Q: The target is a bacterial DUF7716 domain-containing protein.

Target sequence: MNNFVVNAFYKIDDLIALVRDKRDRDAIYMVYVEKDTGDLRSGMDVYVGDVPDFDDEDNEVLPESVVELGLEQGYMREHLQDVVDLAYKQKPTASIDEVIKCLNHYSKYDDFLDLN

Starting minibinder: MEESLRELLEEHLSPEELEEFLRLYEEEMSRPERNDRMVLRIFGNEIAPGSPAVRRVQYGFAR

Backbone model:
């Protein structure tokens, strides 16, 4: 049984651990956050939801749950995976706070933060 | 370049957008720790912000 489910809230700390342990690799998802959240922080709630789609008129359509919860896009699955994987490759003992710092850096600069 | 990304780019981008993407791709992939996902993100954030075509590529590639 896969312990990773889509359309659910996670603490970012727990999500990072699941991604580190590759528990999310059978799922297709995007990470959503509350509007105007700014940087990710330890203990913060994020929503793991479906990837947006397009309607018959080529308009982007966010998942219904995301719209109802008033959330906005925060992180694509592939970028989250890349950042987490490289953070622990650089520093196997990286703290959650250090990984969050890497995530925020990637969001701002489209590049990896060097932890060493 | 992953074949699935190449197909999405050709399907959704205009010839001008495609030319700009390929220029960025060549430049970025000369650097260490680059991958197709990063280049597509950079393109969508810095070269073609707000492009619906780029968003279609991004979401298609994420699947």

A: Every structure and effect on binding described here is computed rather than measured.

Q: Do Arg31 to Lys and Glu33 to Arg give the binder better affinity than it starts with?

A: Yes, better predicted affinity. In this binder loop, Lys31 gives up a salt bridge to target Asp111. Arg33 rests against target Phe112, as the glutamate did, but also reaches Leu86 and pairs with Asp114. A long, positive side chain plausibly suits this acidic patch with nonpolar neighbours. Both replacements enter the parent sequence, on which the next variant is built.

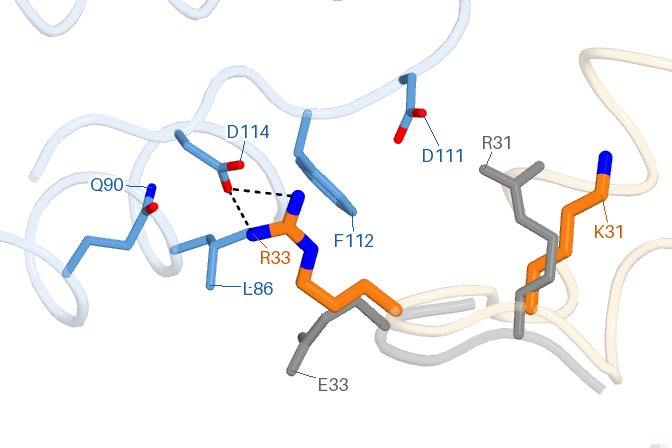
Glu33 to Arg and Arg31 to Lys near target Leu86, Asp111, Phe112 and Asp114, with old side chains gray, new ones orange and target residues blue. These views use one predicted model apiece and draw its polar contacts as dashes; the text goes by what most predictions agree on, which may be fewer bonds.

Q: Should Met38 to Gln and Ala62 to Met be carried forward?

A: Yes; they are predicted to boost binding, and both join the parent sequence. In binder helix 3, Gln38 stays against target Tyr106 and trades contact with Phe112 for hydrogen bonds to Asp111 and the Asp110 backbone. In helix 4, Met62 keeps the backbone hydrogen bond to target Arg77 and reaches Val51, Met76 and Glu78, although binder Arg63 loses its hold. The gain could come from the polar bonds, the fuller packing or both.

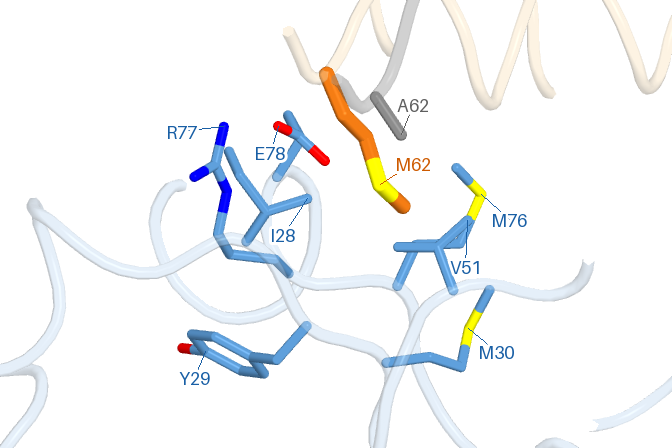
Ala62 to Met near target Val51, Met76, Arg77 and Glu78.

Q: Do Phe61 to Arg and Arg63 to Phe hurt or help binding?

A: They help, by prediction. Neither old residue has a steady partner. Now Arg61 forms a salt bridge with target Glu78, while the terminal Phe63 lies against target Ile28 and Val51. The swap seems to put both the charge and the ring beside suitable surfaces, and the parent sequence takes both.

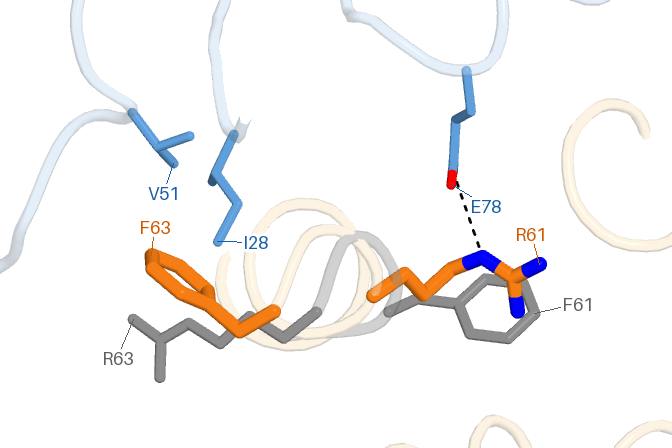
Phe61 to Arg and Arg63 to Phe near target Ile28, Val51 and Glu78.

Q: Would you expect Arg41 to Gln and Arg61 to Asn to help the binder engage?

A: No, they are expected to hinder it greatly, so the parent sequence stands. Arg41, in helix 3, pairs with target Asp110 and contacts His79, Tyr106 and the Ser107 backbone; glutamine only rests against His79. Asn61 just grazes target Glu78. Lost charge and reach probably both matter.

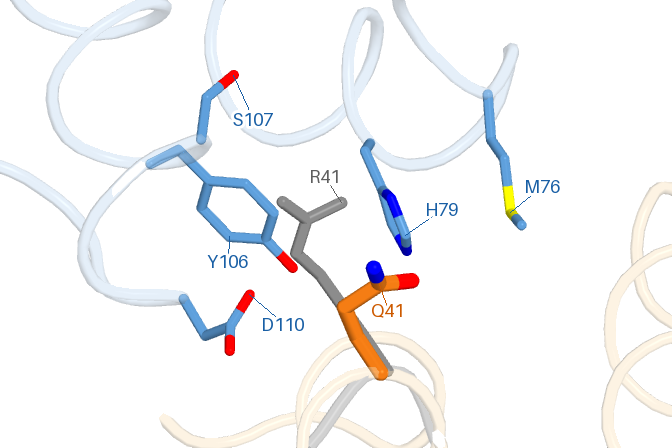
Arg41 to Gln near target His79, Tyr106, Ser107 and Asp110.

Q: In which direction do Arg55 to Gly and Arg61 to Met push binding?

A: Sharply downward in the prediction, with no reliable placement of the binder. In the parent sequence, Arg55 lies on target Phe54 and pairs with Glu60, while Arg61 pairs with target Glu78. Both charges disappear, and glycine may also loosen helix 4.

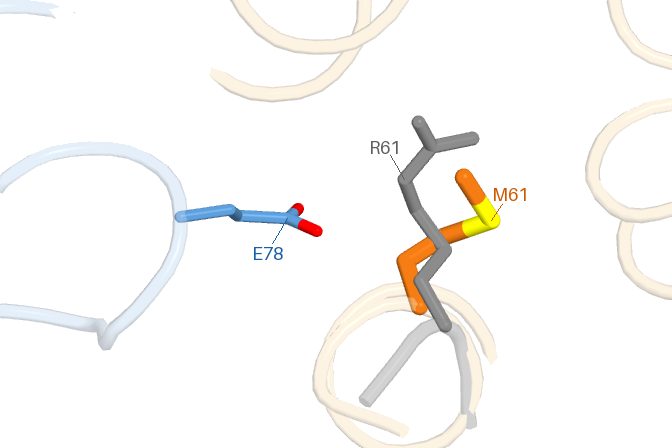
Arg61 to Met near target Glu78, overlaid on the parent's pose.

Q: With Gln38 to Val and Arg56 to Ile, is the binder stronger or weaker?

A: Much weaker, as modelled, and its position is uncertain. Valine cannot reproduce glutamine's side-chain hydrogen bonds around target Asp110 and Asp111. Arg56, in helix 4, touches target Phe54 and forms a salt bridge with Asp58, a pairing that isoleucine cannot make.

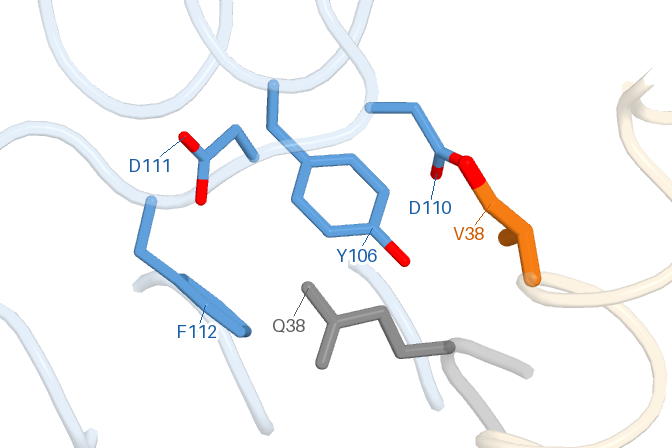
Gln38 to Val near target Tyr106, Asp110, Asp111 and Phe112.

Q: Do Arg33 to Glu and Arg61 to Glu give better affinity than the parent sequence has?

A: No, poorer predicted affinity. The salt bridges to target Asp114 and Glu78 vanish, leaving both positions with only glancing contacts, and binder Phe63 slips off target Val51. Repulsion between acidic side chains is a likely cause.

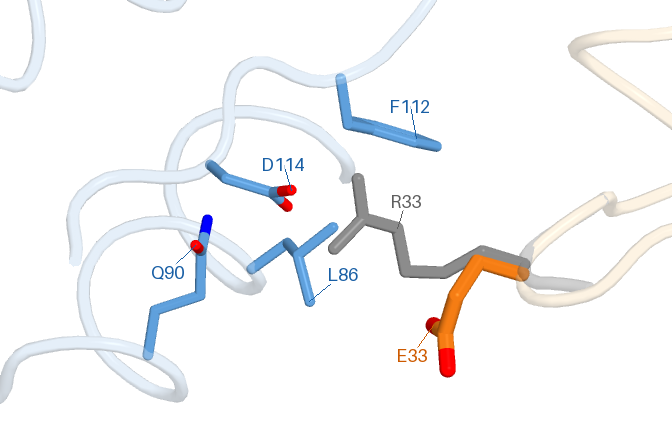
Arg33 to Glu near target Leu86, Phe112 and Asp114.

Q: Should Arg33 to Gly and Tyr59 to Glu be carried forward?

A: No; they are predicted to undermine binding severely, and no clear binding mode emerges. Tyr59, in helix 4, nestles among target Met30, Val51, Pro52, Phe54 and Met76 and hydrogen-bonds to Glu60 and Gln73. Glutamate would bring negative charge into that largely nonpolar site, while glycine removes the side chain that reaches target Asp114.

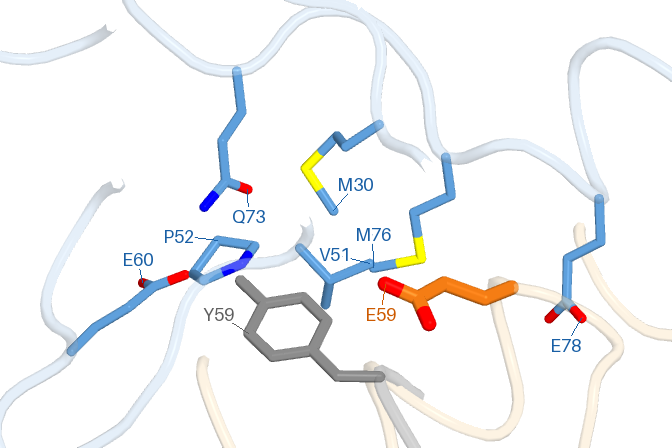
Tyr59 to Glu near target Met30, Val51, Glu60 and Met76, overlaid on the parent's pose.

Q: Do Arg33 to Trp and Met62 to Pro hurt or help?

A: They hurt predicted binding badly, leaving the new contacts unresolved. Tryptophan has no charge to offer target Asp114. Proline lacks methionine's reach toward target Val51 and Met76, and may distort the binder backbone where it bonds to target Arg77.

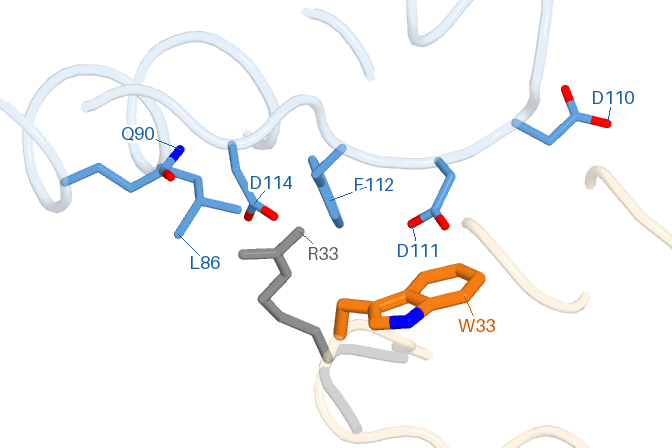
Arg33 to Trp near target Leu86, Phe112 and Asp114, overlaid on the parent's pose.

Q: Would you expect Gln38 to Arg and Tyr59 to Arg to aid engagement?

A: No, I expect them to hinder it greatly; the binder finds no dependable position. Arginine may be too long for Gln38's place beside target Asp110 and Asp111, and too polar for the tyrosine's site. Extra positive charge apparently does not suit every part of an acidic target.

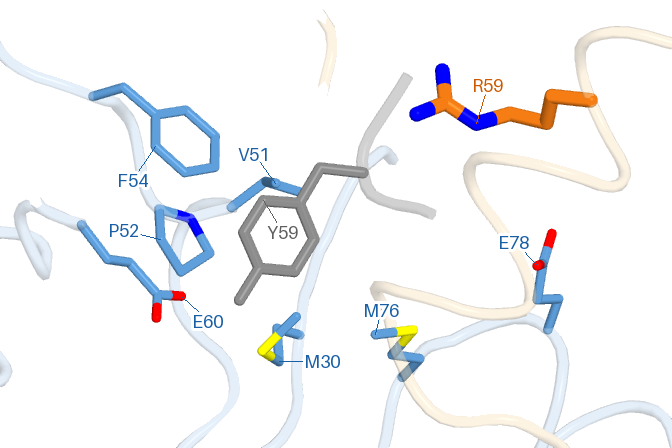
Tyr59 to Arg near target Met30, Phe54, Glu60 and Met76, overlaid on the parent's pose.

Q: Which way do Arg34 to Lys and Met62 to Trp push binding?

A: Downward, by prediction. In the binder loop, Lys34 preserves the salt bridge to target Asp111. Trp62, however, loses methionine's contacts with target Val51, Met76 and Arg77, and binder Phe63 leaves target Ile28 and Val51. This suggests that the ring is too bulky, though the two replacements are not tested apart.

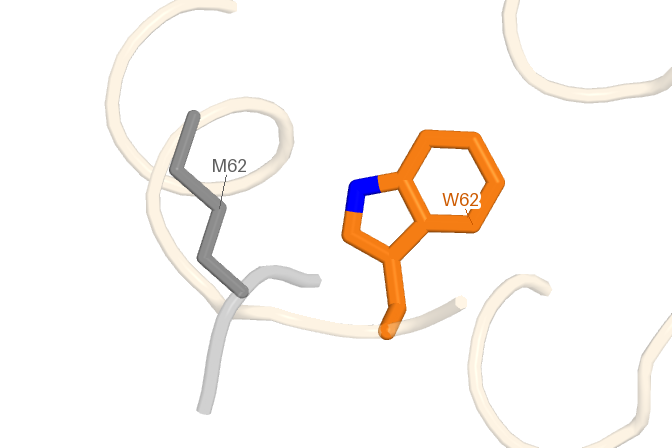
Met62 to Trp, with the parent overlaid on the variant's pose and no target residue near enough to draw.

Q: Would Arg41 to Ala and Arg55 to Gln make a stronger or weaker binder?

A: A far weaker one, as computed, with no trustworthy arrangement of the complex. Alanine is too short for Arg41's network around target His79, Tyr106 and Asp110, and neutral glutamine cannot form the salt bridge to target Glu60. Helices 3 and 4 probably each lose an anchor.

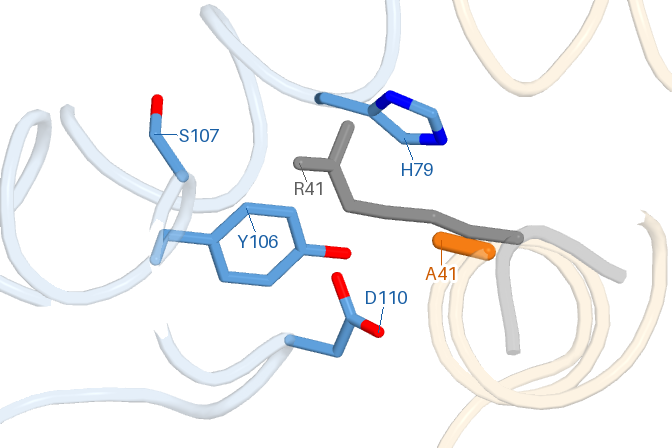
Arg41 to Ala near target His79, Tyr106, Ser107 and Asp110, overlaid on the parent's pose.

Q: Do Tyr59 to Arg and Met62 to Tyr improve on the parent sequence's affinity?

A: No, predicted affinity is much poorer, and the docking is uncertain. Both old side chains lean on target Val51 and Met76. A charge at one position and a rigid ring at the other may disrupt that shared packing.

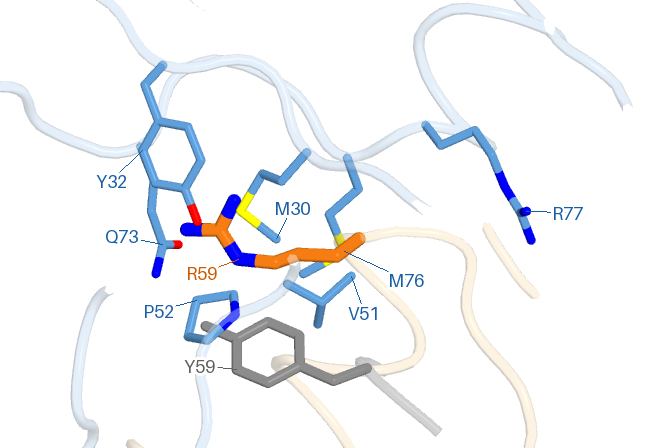
Tyr59 to Arg near target Met30, Val51, Gln73 and Met76, overlaid on the parent's pose.

Q: Should Ser14 to Asp and Tyr59 to Glu be adopted?

A: No; modelled binding falls steeply, without a settled interface. Ser14 sits in a binder loop with no lasting target contact, so contacts cannot explain any effect there. The likelier cause is exchanging the tyrosine ring for an acid beside target Glu60.

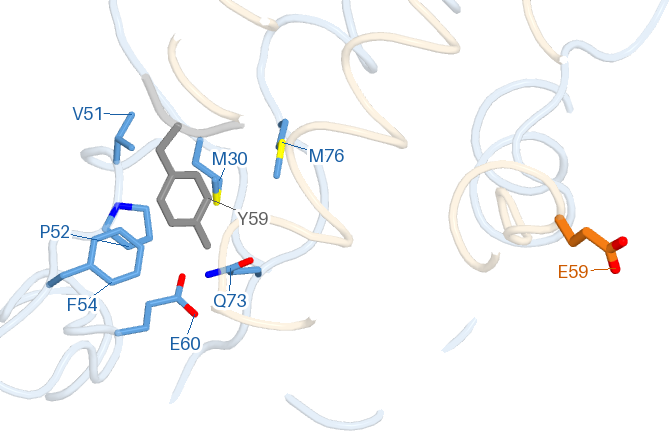
Tyr59 to Glu near target Phe54, Glu60 and Gln73, overlaid on the parent's pose.

Q: Do Tyr59 to Met and Arg61 to Ala hurt or help?

A: They hurt greatly, in the prediction. Met59 still touches target Met30, Pro52, Phe54 and Met76, but lacks tyrosine's hydrogen bonds to Glu60 and Gln73. Ala61 lets go of target Glu78. Although binder Arg55 picks up a bond to target Gln73, that and the remaining packing seem insufficient.

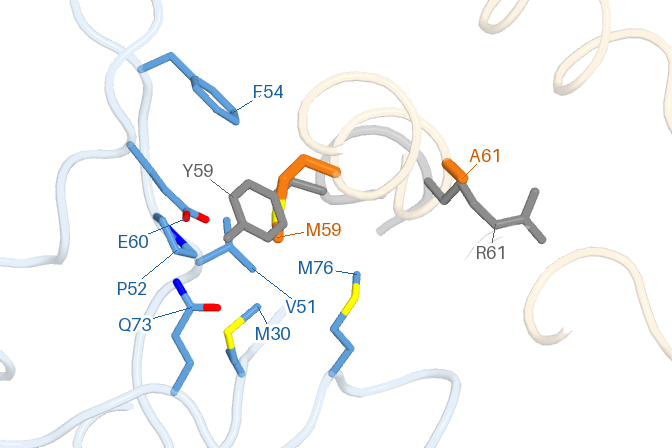
Tyr59 to Met and Arg61 to Ala, with target Met30, Pro52, Phe54, Glu60 and Met76.

Q: Would you expect Asn45 to Ser and Arg61 to Val to help the binder engage?

A: No, engagement is predicted to suffer heavily. In helix 3, the shorter Ser45 loses the hydrogen bond to target Asp110. Val61 touches target Val51 instead of pairing with Glu78, and binder Gln38 loses its bond to target Asp111. New contacts, including a salt bridge from binder Arg56 to target Asp53, apparently do not compensate.

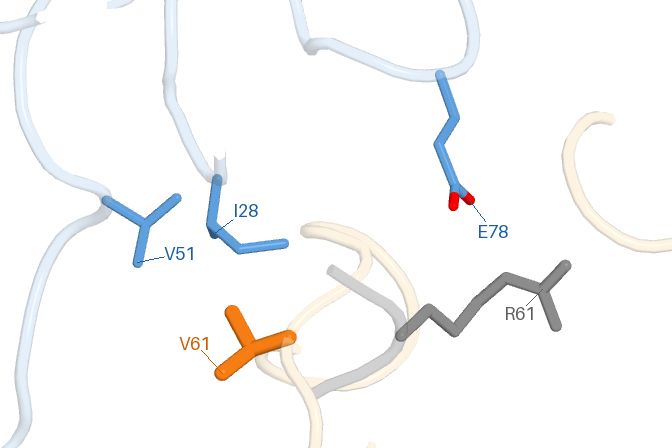
Arg61 to Val near target Ile28, Val51 and Glu78.

Q: In which direction do Arg34 to Asn and Tyr59 to Phe move binding?

A: Far downward, as computed, with no convincing fit. Phenylalanine keeps the ring but lacks the hydroxyl for bonding to target Glu60 and Gln73, while asparagine lacks the charge that pairs with target Asp111. Either loss could be responsible.

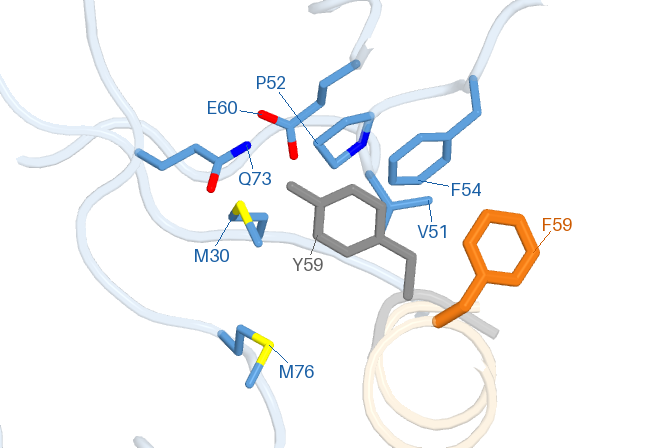
Tyr59 to Phe near target Met30, Phe54, Glu60 and Gln73.

Q: With Arg55 to Leu and Gln58 to Val, would you call the binder stronger or weaker?

A: Much weaker by prediction, and where it sits is unclear. Leucine might still cover target Phe54, but cannot replace the salt bridge to Glu60. Binder Gln58 rests on target Met76; valine is shorter and less suited to a helix, which may add to the cost.

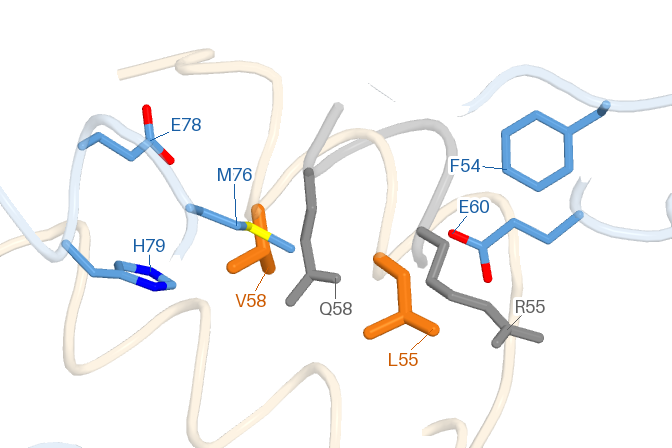
Arg55 to Leu and Gln58 to Val near target Phe54, Glu60 and Met76, overlaid on the parent's pose.

Q: Do Arg33 to Lys and Arg41 to His give better affinity than the parent sequence has?

A: No, far poorer predicted affinity, with contacts too uncertain to read. Lysine keeps a charge for target Asp114, though with less hydrogen-bonding capacity. Histidine is shorter than arginine and mostly neutral, so it probably cannot sustain the links to target Ser107 and Asp110.

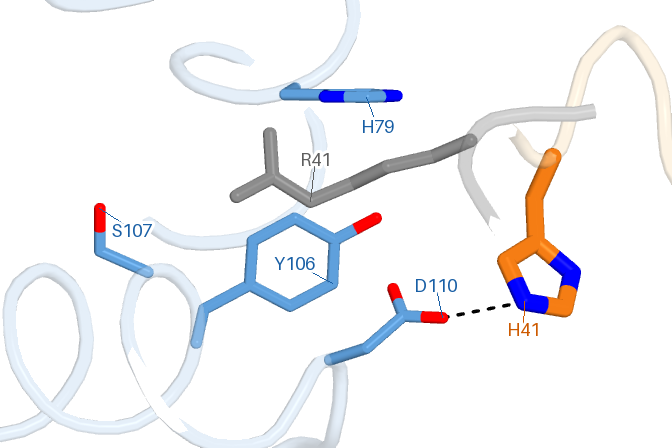
Arg41 to His near target His79, Tyr106, Ser107 and Asp110.

Q: Which design is best overall?

A: The third variant, which carries Arg31 to Lys, Glu33 to Arg, Met38 to Gln, Phe61 to Arg, Ala62 to Met and Arg63 to Phe. No later replacement is kept. It is predicted to bind far better than the starting design, with a confidently modelled interface.

Final sequence: MEESLRELLEEHLSPEELEEFLRLYEEEMSKPRRNDRQVLRIFGNEIAPGSPAVRRVQYGRMF

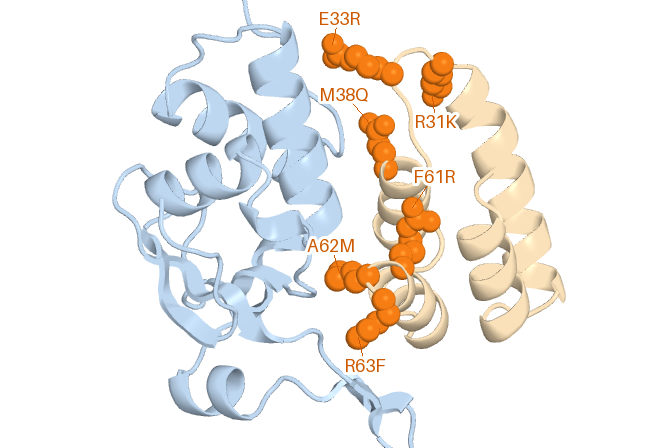
The whole final complex, with the target pale blue, the binder pale orange and side chains that differ from the start as orange spheres.

Q: What does this target want from a binder?

A: The predictions favor long, positive side chains facing its acids, together with a closely fitted nonpolar patch. Because the replacements come in pairs, each position's role is an inference.

In the binder's loop and helix 3, Arg33, Arg34, Arg37 and Arg41 meet target Asp114, Asp111, Asp82 and Asp110 respectively, supported by hydrogen bonds from the amides of binder Asn35, Gln38 and Asn45. In helix 4, Arg55, Arg56 and Arg61 meet target Glu60, Asp58 and Glu78. Binder Tyr59 supplies both a ring for packing and a hydroxyl for hydrogen bonding, while flexible Met62 and aromatic Phe63 cover the surface around target Val51.

The predictions disfavor neutralizing or reversing those charges, replacing Tyr59, exchanging the amides at binder positions 38 and 45, and putting proline or a bulky ring at position 62.